# Reading the helical face of a tetratricopeptide repeat protein from Microbulbifer

The surface in question is a mostly helical face of a tetratricopeptide repeat protein from Microbulbifer, edged by a few loop residues. Repeats of this family are pairs of helices that commonly serve as docking sites for other proteins. The binder is an 88-residue minibinder, and its helices 1 and 3 carry the positions discussed here. Every structure and every effect on binding described below comes from computation; nothing has been measured at the bench.

Target sequence: MNLRYLCANHRQWLIDNTDRAEQAWLDWMERGRMLCEEGNHSEAIPYLGCAFDVAGMLLTREWPSYAVSATRFSDSAAQLMAAYRNQGDEKHHHYLLVGASSVLARQLGDRDKQQLAADCISALYSDGDGKPELLLAGEKPVSHGGASLQLH

Starting binder sequence: MAKKKDKKKKEKDKKDKEILEKLLKFIDKFVELLDKLEEKSSPSPKKEFYKILDKVLKFIDKSGNGDLAKVLAKIFKQMKKVVELFFK

Backbone model:
Amino acid sequence: MNLRYLCANHRQWLIDNTDRAEQAWLDWMERGRMLCEEGNHSEAIPYLGCAFDVAGMLLTREWPSYAVSATRFSDSAAQLMAAYRNQGDEKHHHYLLVGASSVLARQLGDRDKQQLAADCISALYSDGDGKPELLLAGEKPVSHGGASLQLH
Amino acid sequence: MAKKKDKKKKEKDKKDKEILEKLLKFIDKFVELLDKLEEKSSPSPKKEFYKILDKVLKFIDKSGNGDLAKVLAKIFKQMKKVVELFFK
């Protein structure tokens, strides 16, 4: 299963200019969203896929920040996953979920990024919207009679 | 001058970090395996791979109920589901 949608020449062209990459991401996400709203998920997938690839590149650079790039990456993953699910392509849907969450999990060891990374991963597992949920705002710890080991 | 209490906490934090790094490496190898298996005409799923995932999930459950453990459990549960759906 191939999770890369941009060819090598396109990737190089975008790597050379982060403003160009950001504009491409915005354009591809808008086009993909419009096609999904029209029910044209098969046509949306190339656009959402390219957006997913660009978002991954921008996340590696943390451009313009970790928070923006992680959120955009998660949004692209969720939209692409939803498009595959609507086509009945469960294989790509589950593959993307593991792949995208593994990329975001890289930052779980960094205290400054841990909460947002966890929120983005949880949003992918909740409904595939691509928007992080505020899991901490509405949750209370649930204690059951077992011993609890926590990181300090 | 490290105090005994500070030294024990520092060693626990280092051990927890090493465990996290190993789990993240395992996730990466799993994704690489999925990519390679798509290229084969006959996947070769292993009950041993499934048993390893189950042991990792039990370990994460026992280690704690923190937000990090919950997120990791979701990822490993999904890996288990992928094995069940595509490697049988």

The target's site mixes several chemistries. Leu97, Val98, Ala105, Leu108, Ala118 and Ile121 are greasy; His92, His94 and Tyr95 are aromatic and can also hydrogen-bond; Lys91, Arg106 and Arg111 are positively charged. Met1, Asn2 and Leu3 form a loop at the chain's start. The starting design is the first reference, but the model does not place it on this surface with confidence.

## First probes of helices 1 and 3

The first mutant carries p.Leu24Gln, in binder helix 1. It is predicted to diminish binding, so the starting design remains the reference. Neither version has a dependable placement, so contacts cannot explain the result. A polar amide replacing a greasy side chain is a plausible but unproven cause.

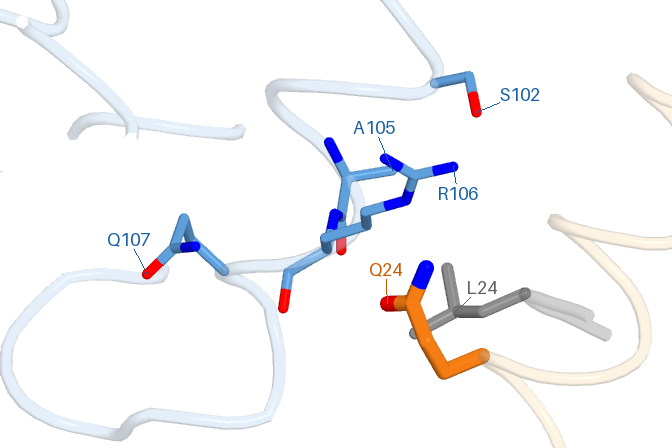
Close-up of p.Leu24Gln, with the old side chain in gray, the new one in orange and the target's Ser102, Ala105, Arg106 and Gln107 in blue. Only one of the repeated predictions is pictured each time, with dashes for its possible hydrogen bonds; the text follows the consensus of the predictions, so the two can differ.

In helix 3, p.Gln78Phe exchanges a polar side chain for a large aromatic one. This mutant is also expected to reduce affinity, and the reference is kept. With both placements uncertain, the contacts offer no explanation.

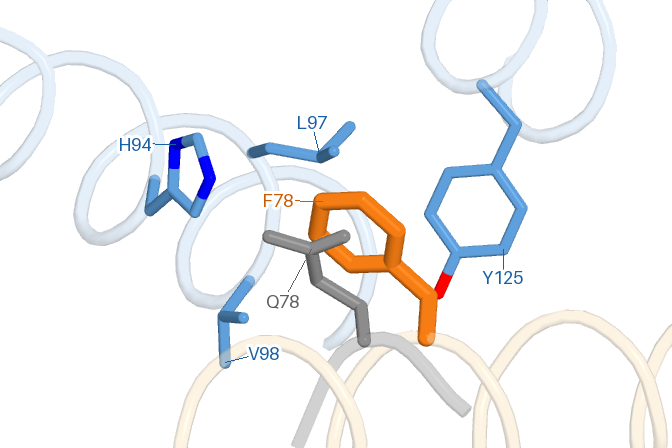
Close-up of p.Gln78Phe, with the target's His94, Leu97, Val98 and Tyr125.

The next mutant joins p.Asp67Glu+p.Phe86Tyr, both in helix 3. It is predicted to boost binding and becomes the new reference. The binder now has a readable pose: Tyr86 lies against the target's Lys91, while Glu67 makes no lasting contact with the target. An aromatic ring with a hydroxyl suits a lysine's long, charged side chain, but the two mutations arrive together and their shares cannot be separated.

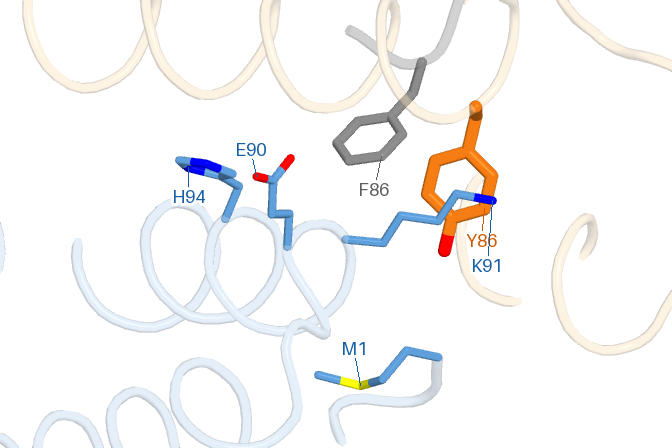
Close-up of p.Phe86Tyr, with the target's Met1, Glu90, Lys91 and His94.

## From Ser102 to Arg111 and Tyr95

In helix 1, p.Ile27Ser is expected to reduce affinity, and the reference stands. Ile27 only grazes the target's Ser102, and the mutant's own pose is unreliable. The loss probably reflects the smaller, polar side chain giving up greasy surface, though so light a contact explains little by itself.

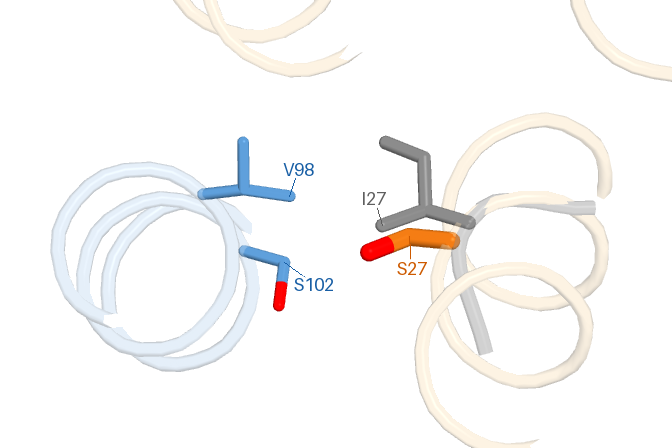
Close-up of p.Ile27Ser laid onto the reference pose, with the target's Val98 and Ser102.

Two helix 3 positions change in p.Val71Phe+p.Lys81Glu. The pair is predicted to diminish binding and is not carried forward. In the reference, Val71 nestles against the target's Leu108 and Ile121, and Lys81 rests on His94; neither contact can be confirmed in the mutant. The bulkier ring and the reversed charge are both possible culprits, and this pair cannot tell them apart.

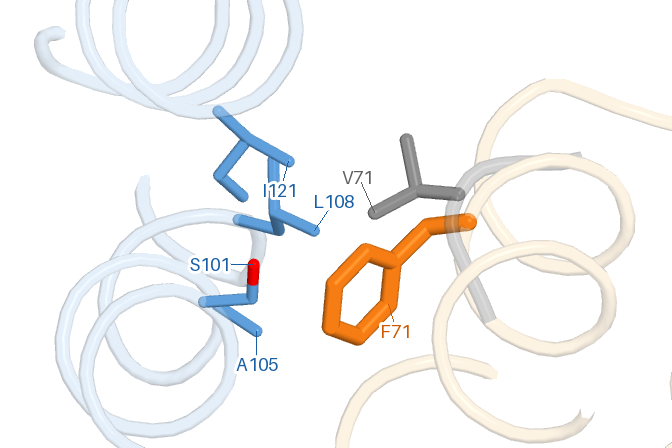
Close-up of p.Val71Phe laid onto the reference pose, with the target's Ser101, Ala105, Leu108 and Ile121.

Near the start of helix 1, p.Asp13Pro is predicted to leave binding about the same, so the reference is unchanged. Asp13 forms a salt bridge with the target's Arg111, and Pro13 makes no stable contact in its place. The likely reading is that this charge pair adds little to the predicted affinity.

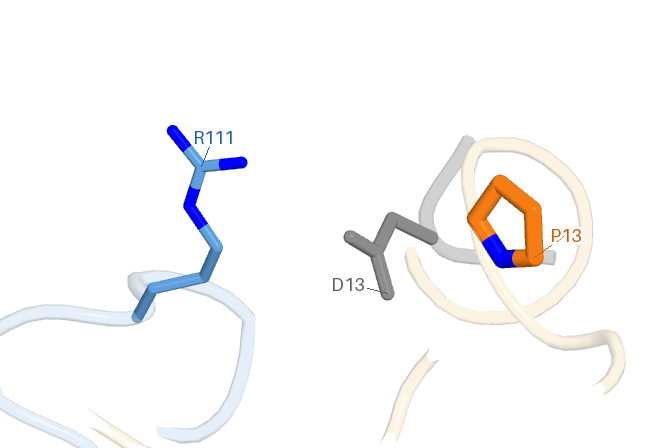
Close-up of p.Asp13Pro, with the target's Arg111.

The mutant p.Leu34Arg+p.Met79Lys puts a positive charge on each of the two helices. It is expected to reduce affinity severely, and the reference holds. Leu34 packs against the target's Tyr95 and Met79 against Val98, but the mutant has no trustworthy pose. Charge placed where greasy side chains were buried is the probable cause, with the blame undivided between the two.

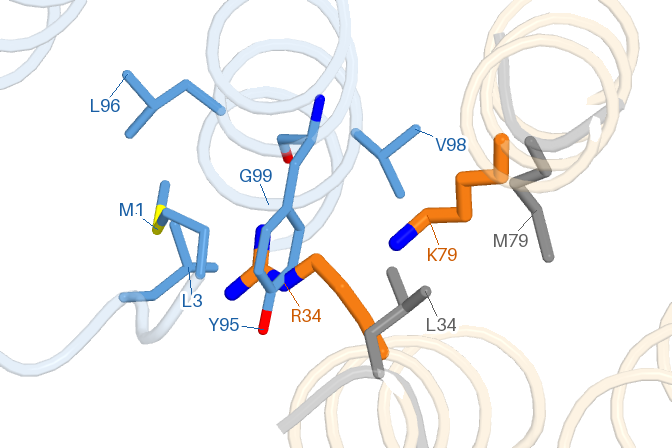
Close-up of p.Leu34Arg+p.Met79Lys laid onto the reference pose, with the target's Met1, Leu3, Tyr95, Leu96, Val98 and Gly99.

## The Ala105–Leu108 stretch and His94

Back at position 24, p.Leu24Tyr is predicted to diminish binding, and the reference is retained. Leu24 sits on the target's Ala105 and Arg106, a contact that can no longer be read with confidence in the mutant. Tyrosine is larger and carries a hydroxyl, so it may fit poorly where leucine fits well.

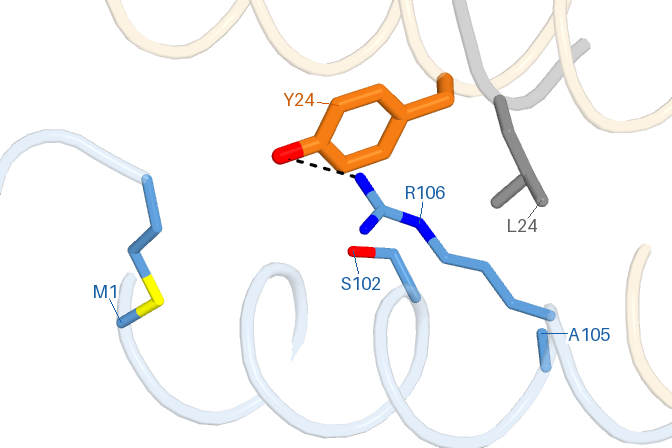
Close-up of p.Leu24Tyr, with the target's Met1, Ser102, Ala105 and Arg106.

The mutant p.Leu20Gln+p.Met79Leu alters one residue in each helix. It is expected to reduce affinity and is set aside. Leu20 packs on the target's Leu108, and Met79 on Val98; the model is unsure of both after the change. Polar glutamine facing a leucine is the more obvious mismatch, but the pair does not isolate it.

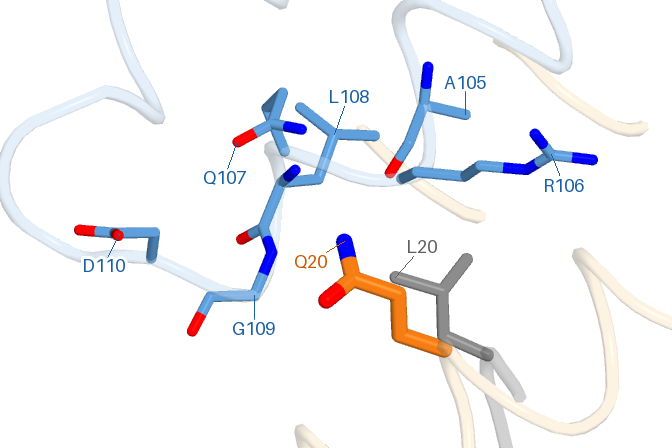
Close-up of p.Leu20Gln laid onto the reference pose, with the target's Ala105, Arg106, Gln107, Leu108, Gly109 and Asp110.

With p.Leu24Glu+p.Lys81Tyr, weaker binding is again predicted, and the reference does not move. The mutant gives up dependable sight of two contacts: Leu24 on the target's Ala105 and Arg106, and Lys81 on His94. Glutamate could in principle pair with Arg106, yet any such gain does not rescue the combination.

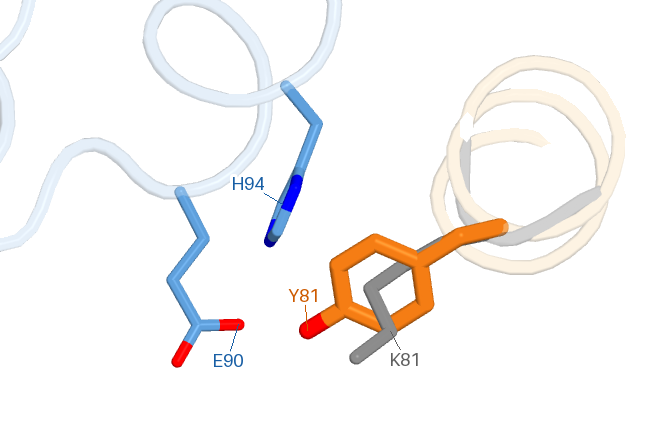
Close-up of p.Lys81Tyr laid onto the reference pose, with the target's Glu90 and His94.

A single mutation, p.Leu20Arg, tests position 20 alone. It is predicted to diminish binding, leaving the reference in place. The packing of Leu20 on the target's Leu108 is not confidently replaced by anything. A charged side chain is probably a poor partner for that greasy leucine.

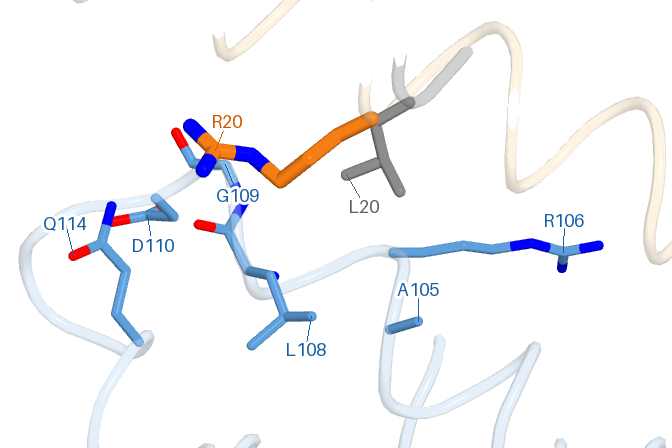
Close-up of p.Leu20Arg laid onto the reference pose, with the target's Ala105, Arg106, Leu108, Gly109, Asp110 and Gln114.

## The N-terminal loop and the Ala105 contact

Further along helix 1, p.Asp35Lys reverses a charge. The mutant is expected to reduce affinity, and the reference persists. Asp35 packs on the target's Asn2 and hydrogen-bonds to Tyr95, whereas Lys35 merely brushes Tyr95. Elsewhere, binder Asp13 and Ile75 gain packing on Arg111 and Ile121, but Lys74 loses its packing on Tyr125 and a hydrogen bond from its backbone to that residue. The lost hydrogen bonds are the likeliest cost.

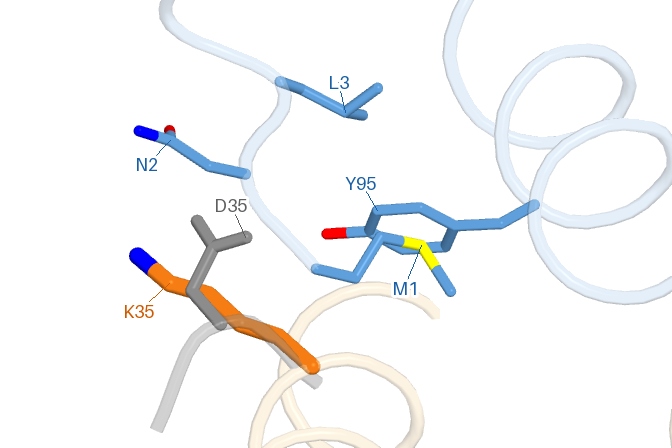
Close-up of p.Asp35Lys, with the target's Met1, Asn2, Leu3 and Tyr95.

At position 24, p.Leu24Ala keeps the side chain nonpolar but makes it much smaller. Binding is predicted to diminish, and the reference survives. Leu24's packing on the target's Ala105 and Arg106 has no reliable counterpart in the mutant. Alanine probably leaves too little side chain to cover that spot.

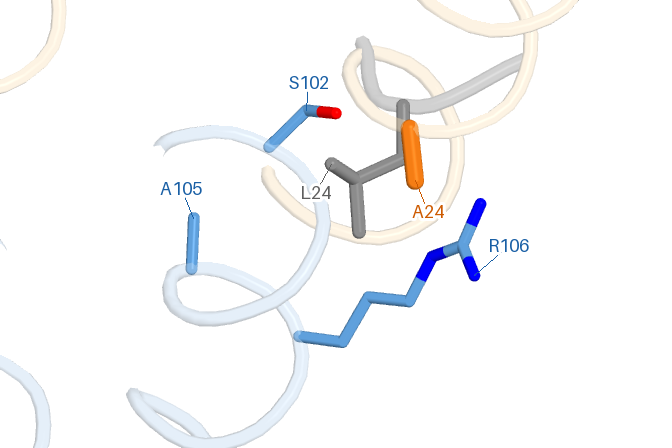
Close-up of p.Leu24Ala laid onto the reference pose, with the target's Ser102, Ala105 and Arg106.

The mutant p.Leu24Thr+p.Tyr86Gln touches both helices. It is expected to reduce affinity and is not adopted. At stake are Leu24's contact with the target's Ala105 and Arg106 and Tyr86's contact with Lys91, neither of which is securely modelled afterwards. Both replacements are smaller and less greasy, and their effects stay entangled.

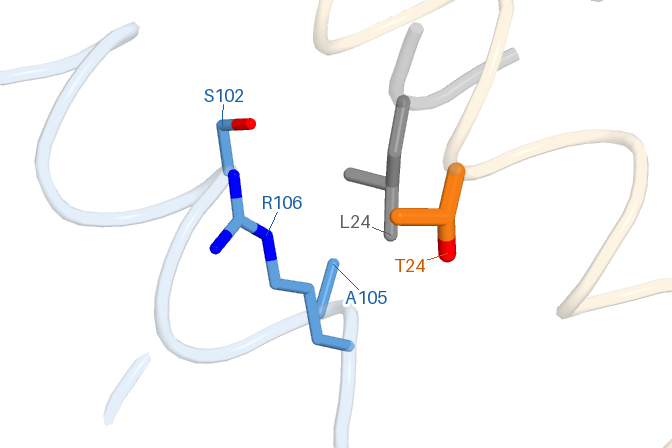
Close-up of p.Leu24Thr, with the target's Ser102, Ala105 and Arg106.

In p.Lys9Arg+p.Leu24Ala, both mutations fall in helix 1. Affinity is predicted to drop, and the reference remains. Lys9 lies near the target's Arg111, a like charge, and arginine would keep that repulsion. Since p.Leu24Ala alone already weakens predicted binding, any effect of p.Lys9Arg is unresolved.

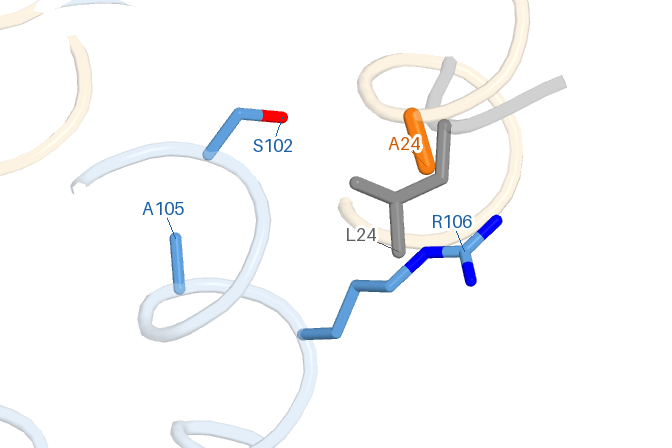
Close-up of p.Leu24Ala from the mutant that also carries p.Lys9Arg, with the target's Ser102, Ala105 and Arg106.

## Arg106 and the Glu90–His94 edge

One turn after Leu24, p.Asp28Asn removes a negative charge. This mutant is predicted to boost binding and becomes the reference. The contacts do not explain why: Asp28 forms a salt bridge with the target's Arg106, while Asn28 has only a marginal touch on Ser102.

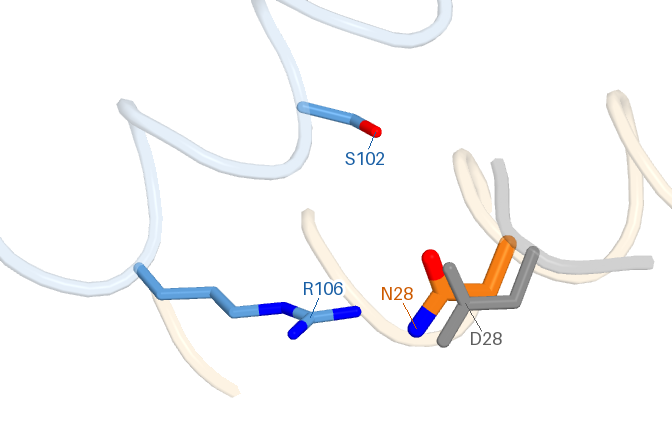
Close-up of p.Asp28Asn, with the target's Ser102 and Arg106.

Near the end of helix 3, p.Leu85Ile swaps one greasy side chain for another of equal size but different shape. It is expected to enhance affinity strongly, and it replaces the reference. Leu85 packs on the target's Glu90, Lys91 and His94; Ile85 keeps the last two. Elsewhere, binder Glu38 gains packing on Tyr95, Ile75 on Ile121 and Val82 on Val98, and this broader packing may account for the gain.

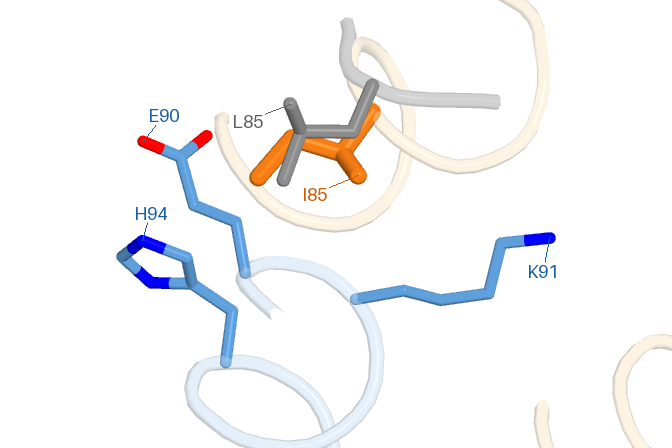
Close-up of p.Leu85Ile, with the target's Glu90, Lys91 and His94.

The p.Leu85Ile mutant is the best design overall. It combines p.Asp28Asn, p.Asp67Glu, p.Leu85Ile and p.Phe86Tyr, its pose is modelled with confidence, and its predicted binding is far better than that of the starting design.

Best binder sequence: MAKKKDKKKKEKDKKDKEILEKLLKFINKFVELLDKLEEKSSPSPKKEFYKILDKVLKFIDKSGNGELAKVLAKIFKQMKKVVEIYFK

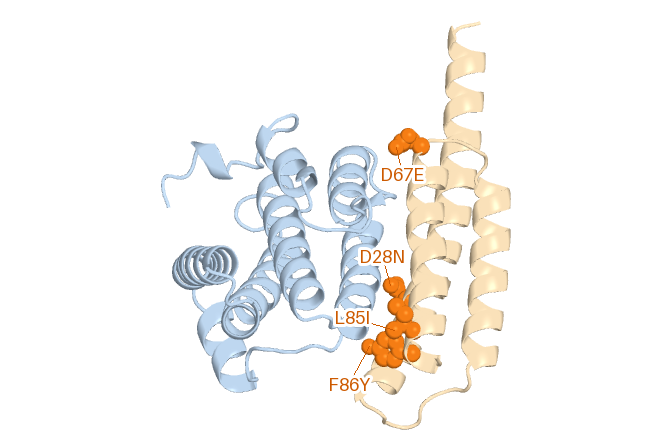
The whole complex, with the target in pale blue, the binder in pale orange and the side chains that differ from the starting design as orange spheres.

## What this surface wants from a binder

The predictions favor a greasy seam along helix 1. Position 24 should be leucine: tyrosine, alanine and glutamine each weaken predicted binding on their own, so size and greasiness both seem to matter against the target's Ala105. Leucine at 20, facing Leu108, and isoleucine at 27, near Ser102, are also favored; arginine and serine, respectively, are not. Leu34 on Tyr95 and Met79 on Val98 look worth keeping greasy, though charge was tried there only at both together.

Polar groups belong at particular points. Asp35 hydrogen-bonds to the target's Tyr95 and to the backbone of Met1 in the best design, and lysine there is disfavored. Gln78 hydrogen-bonds to His94, and phenylalanine at that position fared worse in the starting design. Salt bridges are no guarantee: losing one to Arg111 costs nothing noticeable, and losing one to Arg106 accompanies a predicted gain.

On helix 3, isoleucine at 85 suits Lys91 and His94. Tyr86 packs on Lys91 and Tyr95, but its own value is unproven because it was never changed alone. Val71, against Ala118 and Ile121, and Lys81, on His94, are sensible to retain, with the same caution. Above all, the predictions advise against placing charged or polar side chains where leucines meet the target's greasy residues.